# A minibinder against a viral GIY-YIG domain protein

A tyrosine in the loop at the target's C-terminal end marks this site, which also takes in several strand residues and a helix bearing two isoleucines. The target is a GIY-YIG domain-containing protein from a viral metagenome, and the binder is a 67-residue minibinder. All structures and effects described here come from computation, not from experiment.

Target sequence: MNQNYIIYLLINSNHNKTYIGITNNQIRRIRQHNGEITGGAKYTTSNKQNGEWQYYGWIKSKDSILIKNRALSIEKKIKIKSKKSKGSPIERRINAINILLLENNDLEFMIYNH

Starting binder: MSLDEIAEKLAENNQISKKEFEEFLKKHGLTKDGLKASLKTENYDIKLSYNEKTDAYSVFIQPLKKQ

In silico complex, binder last:
Amino acid sequence: MNQNYIIYLLINSNHNKTYIGITNNQIRRIRQHNGEITGGAKYTTSNKQNGEWQYYGWIKSKDSILIKNRALSIEKKIKIKSKKSKGSPIERRINAINILLLENNDLEFMIYNH
Amino acid sequence: MSLDEIAEKLAENNQISKKEFEEFLKKHGLTKDGLKASLKTENYDIKLSYNEKTDAYSVFIQPLKKQ
């Protein structure tokens, strides 16, 4: 049975750092990143700025499930495009995502507004 | 089942079919009016996005920071 993945964008409480990743469980994943349970990325768990990570937004398929291999490919493309983008950490991520969406019309980006 | 447990259940799939969601609401005594495409619990802000083509809701969950 294929699990449904999303690509997520995190921002820390100081708004100066971001993280891009994939998950099939949004609650477990953010807990891992905030060090509440094991399995978080080194970057997010070792950040000393009281790295209360929050979801900034999510990328999902409009019409279908997003299988793991494709989610990983999209994640990689976003990371590459982010390195080529200029601006603040969050601006670089948004730029990369907007370019990615032009190349993938079956995907959409949902931003959390709190 | 508490609203936080509901959020944790919804997180496991990132998506729920309309049929499954309606069955879930009935089972737990919830109505769609109370959710209005979003639900805020003590610990979570849950956003739903409905897709008519798949007849399913996408589920997005933001844990809320508590003091």

Each design is made from, and compared with, the best so far, called the working design. Edits always refer to the binder.

## The fourth strand and first helix

Q62→A, in the binder's fourth strand, is predicted to bind far more weakly. The glutamine lies against target Q54, Y55 and Y112 and hydrogen bonds to the Y55 backbone. Alanine has neither that reach nor a polar tip, which may explain why no reliable complex emerges.

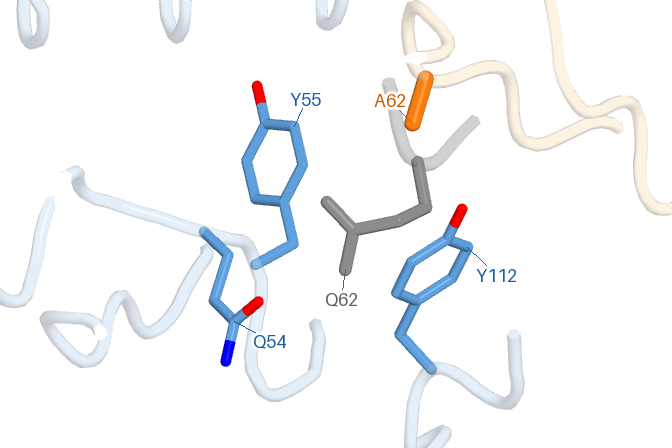
Q62→A beside target Q54, Y55 and Y112, with the old side chain gray, the new one orange and target residues blue. In every panel, a dashed line is a polar contact in that particular model; the text counts only contacts that most of the models share.

Together, E8→P and A11→E in the first helix and K47→E in the third strand are predicted to diminish binding. P8 still touches target I27 but loses the salt bridge to R31, and binder Y44 loses its hydrogen bond to that arginine. E11 adds contacts with target N25 and Q26, while E47 leaves Y112. Proline may also strain the helix, but the edits' effects cannot be separated.

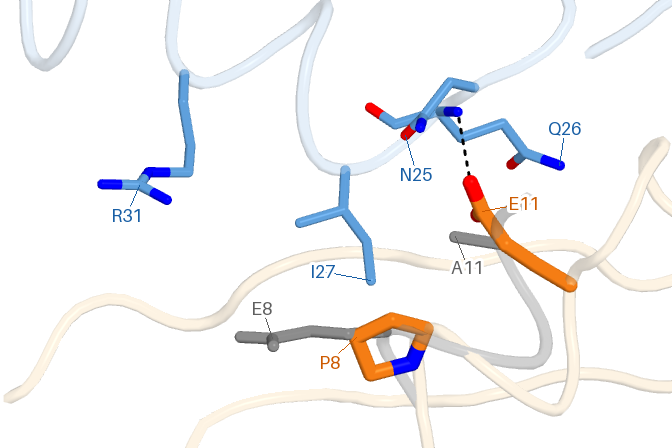
A11→E and E8→P with target N25, Q26, I27 and R31.

P63→V, in the fourth strand, is expected to give a stronger binder. Proline rests on target I30 and Y55, whereas valine meets both I27 and I30, and binder K53 gains contact with target D63. A branched hydrophobic side chain plausibly suits both the strand and the paired isoleucines. This becomes the working design.

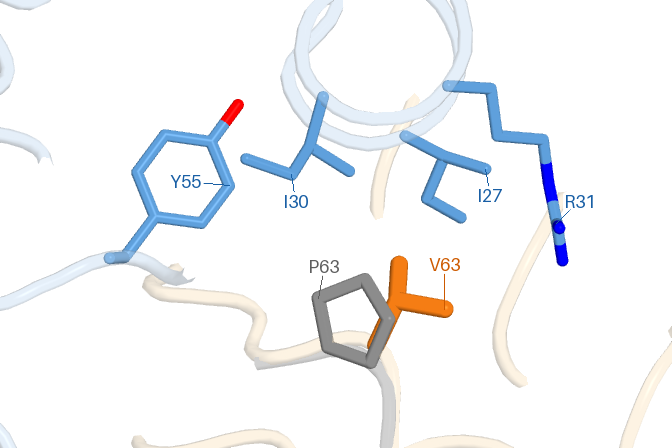
P63→V with target I27, I30, R31 and Y55.

Combining V59→A and F60→E in that strand with K65→Y in the following loop is predicted to be severely damaging, and the binder has no dependable placement. Previously, the V59 backbone bonds to target Q26, K65 touches E52, and F60 nestles among I6, W58, K60 and M110. A charge in that largely nonpolar patch is a likely cause, although F60→E is not tested alone.

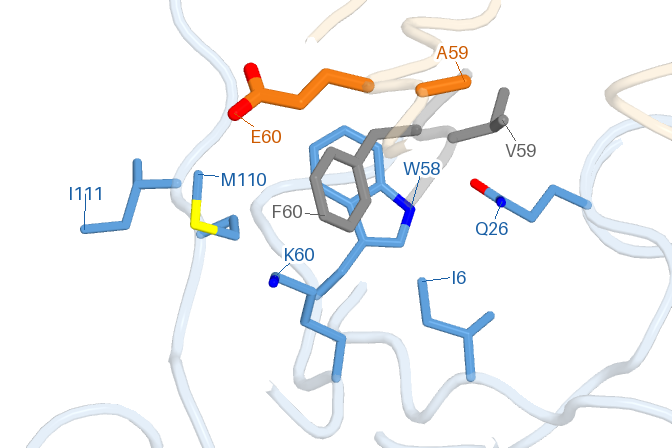
F60→E and V59→A, overlaid on the earlier pose, with target I6, Q26, W58, K60 and M110.

## The loops and neighboring strands

The design with N14→R in the loop after the first helix, Q15→L in the first strand and D45→K in the third is predicted to bind much more weakly. N14 had hydrogen bonded to target Q26 and the backbones of N4 and T23, and D45 to Y112, while Q15 only grazed the target. With no trustworthy model of the complex, one can only suspect that long, positive side chains fit poorly at these short-range polar contacts.

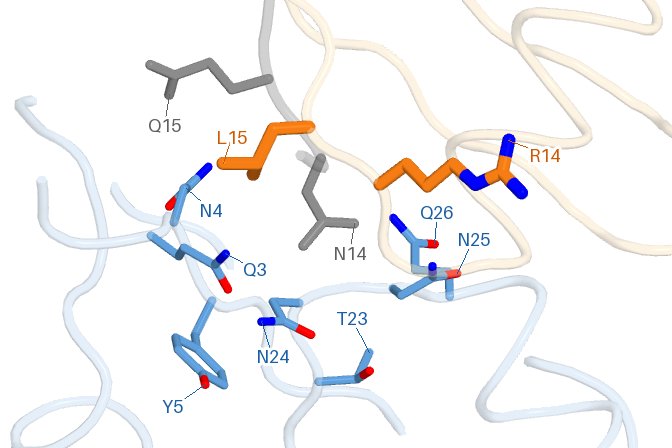
N14→R and Q15→L, superimposed on the earlier pose, near target N4, T23, N24 and Q26.

E12→N in the first helix, N51→D in the third strand and L64→V in the last loop are together predicted to diminish binding sharply. Positions 12 and 64 have little contact before or after. D51 loses the asparagine's hold on target K62, including a backbone hydrogen bond, and the unedited N14 comes away from target N4, I6 and T23. That distant loss may matter as much as any local change.

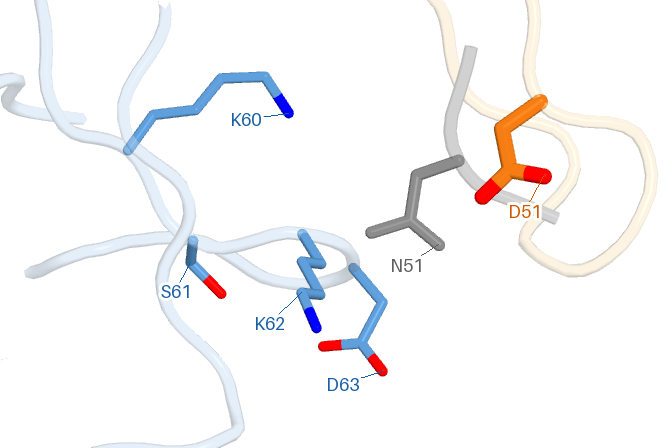
N51→D beside target K60, S61, K62 and D63.

Q62→A, now alongside V63, is expected to make a weaker binder. Here a complex is modelled: alanine keeps contact with target Y112 but loses Q54 and Y55, backbone hydrogen bond included. Binder V63 also slips off target I27, suggesting that the glutamine helps seat its neighbor.

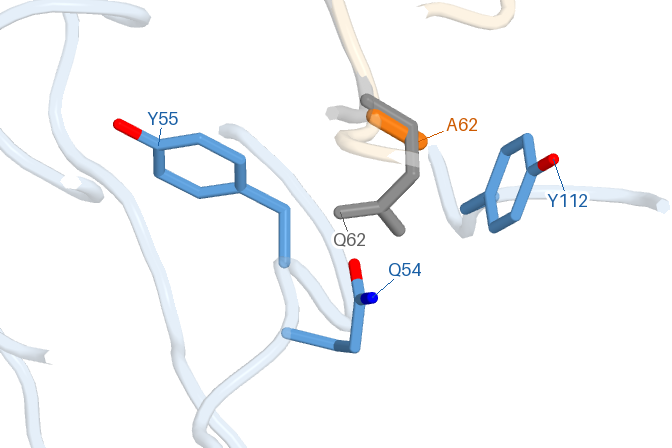
Q62→A with target Q54, Y55 and Y112.

K65→P, in the last loop, is predicted to be tolerated, with essentially no change. The lysine's contact with target E52 disappears, and binder N14 lies less closely against target Q26. Both contacts appear dispensable, and the working design keeps K65.

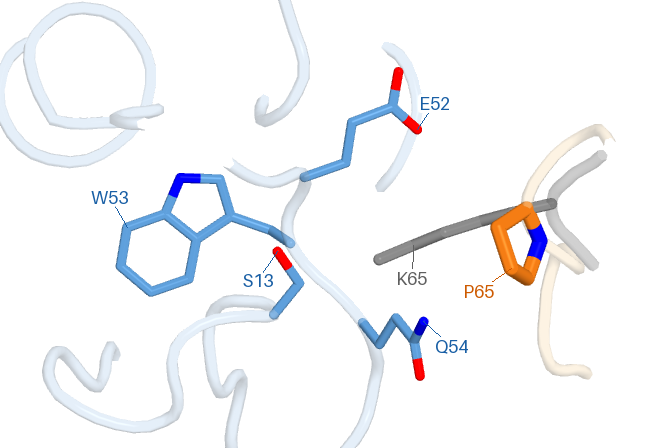
K65→P near target E52, W53 and Q54.

The single loop edit N14→D is predicted to weaken binding. Aspartate still touches target I6 and forms a hydrogen bond with N4, but the bonds to Q26 and to the N4 and T23 backbones are gone. Binder E8 and A11 also leave target I27. Asparagine can both donate and accept hydrogen bonds, whereas charged aspartate only accepts, so the site probably needs the amide.

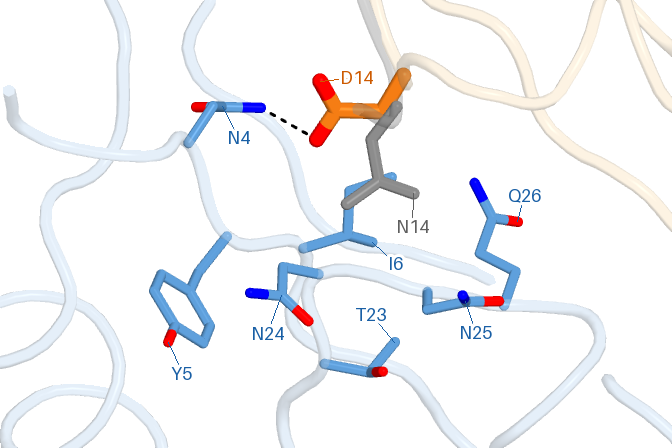
N14→D among target N4, I6, T23 and Q26.

## The third and fourth strands

With V63→A in the fourth strand, the design is expected to be a far weaker binder, and no convincing complex is found. A lone methyl group presumably cannot cover target I27 and I30 as valine does. Proline, intermediate in outcome, reached only I30 of the pair.

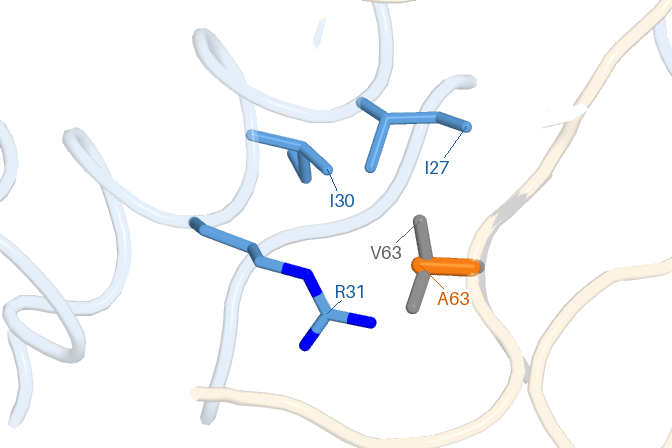
V63→A, placed on the earlier pose, with target I27, I30 and R31.

D45→S and N51→G in the third strand, joined by Q62→R in the fourth, are predicted to be strongly damaging. S45 preserves the contact and hydrogen bond with target Y112, but G51 merely brushes K62 and D63. R62 keeps the Y55 backbone bond yet no longer lies against that residue. Binder F60 loses target I6, while K65 gains a salt bridge to target E52. Retained hydrogen bonds seem insufficient when the fit loosens, though no single edit can be blamed.

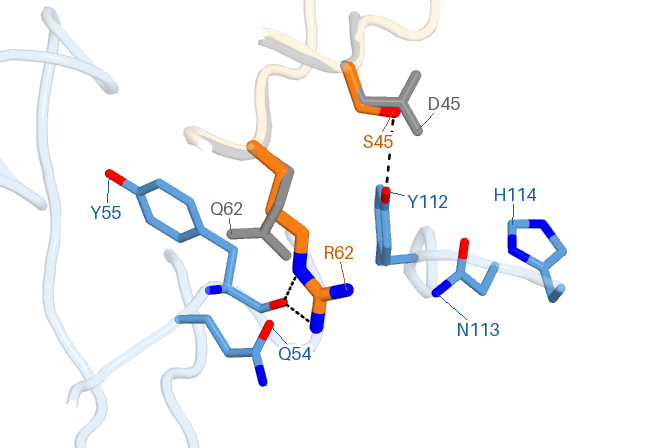
Q62→R and D45→S with target Q54, Y55 and Y112.

The combination of Q15→N in the first strand, L35→N in a loop and S49→K in the third strand is predicted to boost binding. N15 remains marginal, and position 35 has no lasting target contact either way. Where serine scarcely reached the target, K49 lies along E108 and M110 and forms a salt bridge with E108. This is the most plausible source of the gain, but it is not isolated. The gain comes despite binder E8 leaving target I27, N14 loosening against Q26, and N51 losing its bond to the target K62 backbone. All three edits enter the working design.

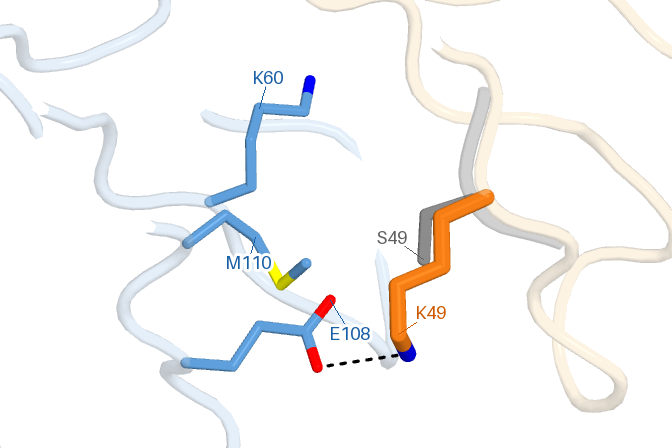
S49→K with target K60, E108 and M110.

## Around the target's Y55, Y112 and N4

In this new background, Q62→A is predicted to bind far more weakly, leaving the binder without a credible position. The fourth-strand glutamine had been touching target Y55 and Y112 and bonding to the Y55 backbone. The added salt bridge to E108 apparently cannot compensate for its removal.

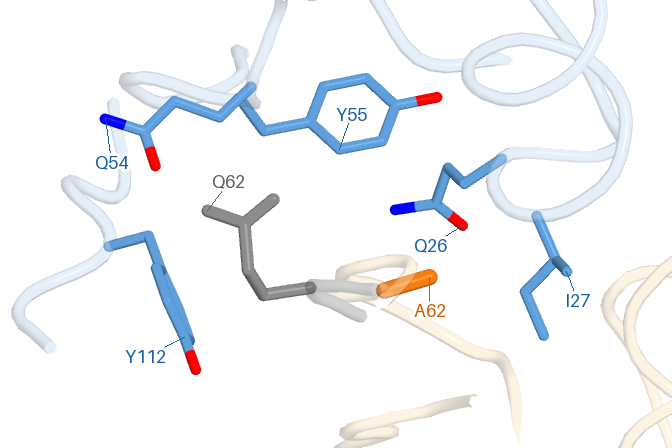
Q62→A near target Q54, Y55 and Y112.

D45→L, in the third strand, is predicted to diminish binding greatly. Leucine still meets target Y112 but cannot hydrogen bond to it. Binder F60 also loses target I6, although E8 forms a salt bridge with target R31. The tyrosine seems to need a polar partner here, with nonpolar contact a poor substitute.

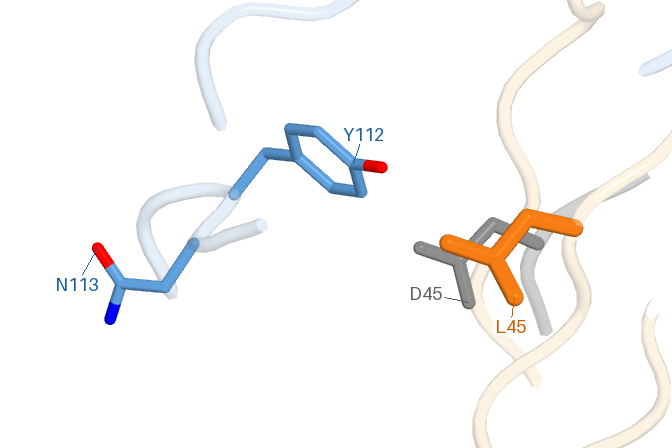
D45→L beside target Y112 and N113.

A design carrying N15→Q in the first strand, L25→K in the second helix and Q62→A is expected to be a much weaker binder, and its placement is unresolved. N15 had only fleeting target contacts and L25 no consistent ones. Q62→A alone has a similar effect, so losing the grip on target Y55 and Y112 is explanation enough.

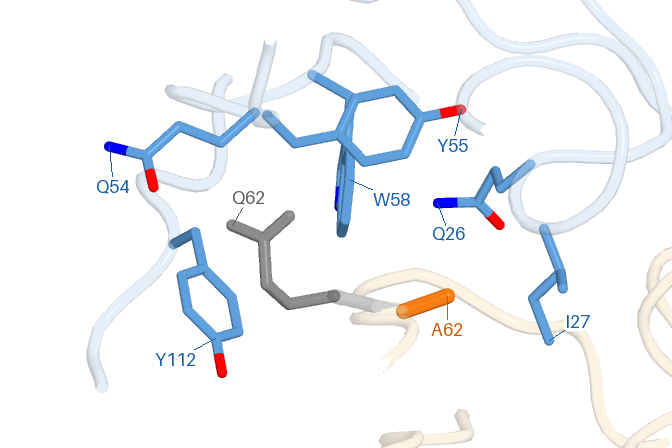
Q62→A with target Q54, Y55, W58 and Y112.

By itself, N15→Q is predicted to leave binding about the same. Either amide only skims the target near N4. Binder N13 gains hydrogen bonds with target N4 and N24, while I61 loses some contact with target Q26. Since this edit restores the starting residue, position 15 probably contributed little to the earlier three-edit gain. The working design retains N15.

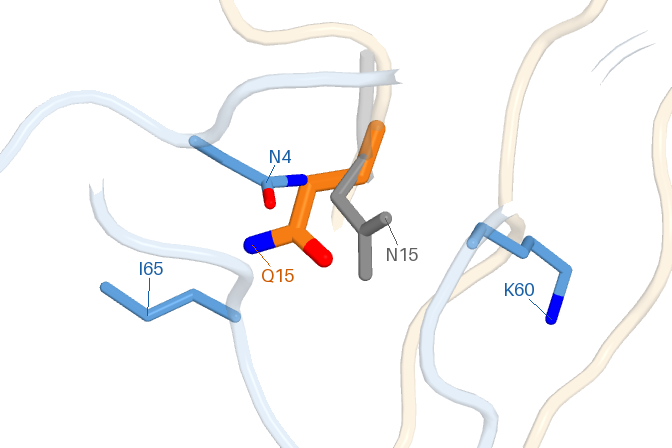
N15→Q near target N4, K60 and I65.

Q62→I, in the fourth strand, is predicted to be highly damaging, with no well-defined complex. Isoleucine offers nonpolar bulk for the target's Y55 and Y112, but branches close to the backbone and cannot replace the side-chain hydrogen bond. Taken with alanine and arginine, this suggests that both glutamine's shape and its polar tip matter.

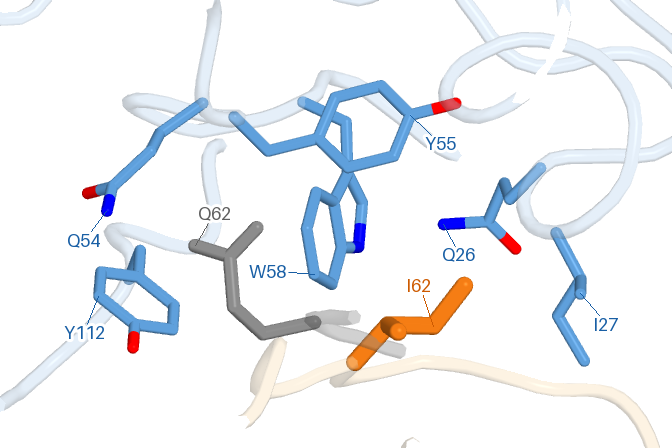
Q62→I with target Q54, Y55, W58 and Y112.

## The interface as a whole

The best design carries Q15→N, L35→N, S49→K and P63→V. It is predicted to bind far more tightly than the starting binder, and its interface is modelled with confidence.

Final binder: MSLDEIAEKLAENNNISKKEFEEFLKKHGLTKDGNKASLKTENYDIKLKYNEKTDAYSVFIQVLKKQ

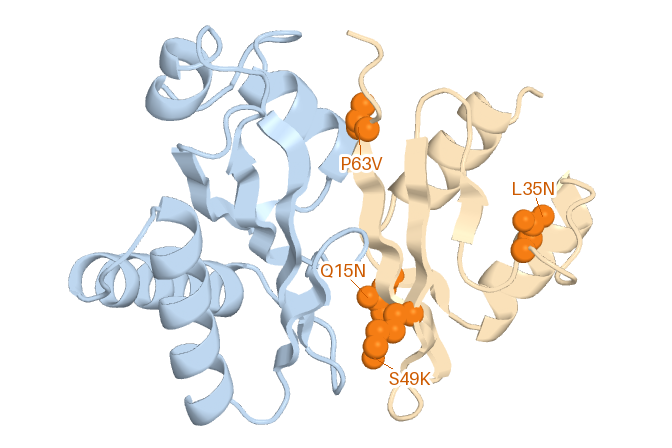
The final complex, with the target pale blue, the binder pale orange and side chains that differ from the start as orange spheres.

The predictions favor an interface built on the binder's fourth strand. Glutamine at 62 lies against the target's Y55 and Y112 and bonds to the Y55 backbone, while a branched hydrophobe, valine, at 63 covers target I27 and I30. The aromatic F60 fills the patch formed by target I6, W58, K60 and M110, although it is only changed alongside other edits. The backbones of binder V59 and I61 bond to target Q26.

Around this core, the predictions favor asparagine at 14 for target N4, T23 and Q26, and a short hydrogen-bonding side chain, best supported for aspartate, at 45 for target Y112. Lysine at 49, facing target E108, is a likely but unisolated benefit. Positions 15 and 65 accept the single edits tried. The edits to avoid are alanine at 62 or 63, isoleucine at 62, aspartate at 14, leucine at 45 and, less certainly, a charge at 60.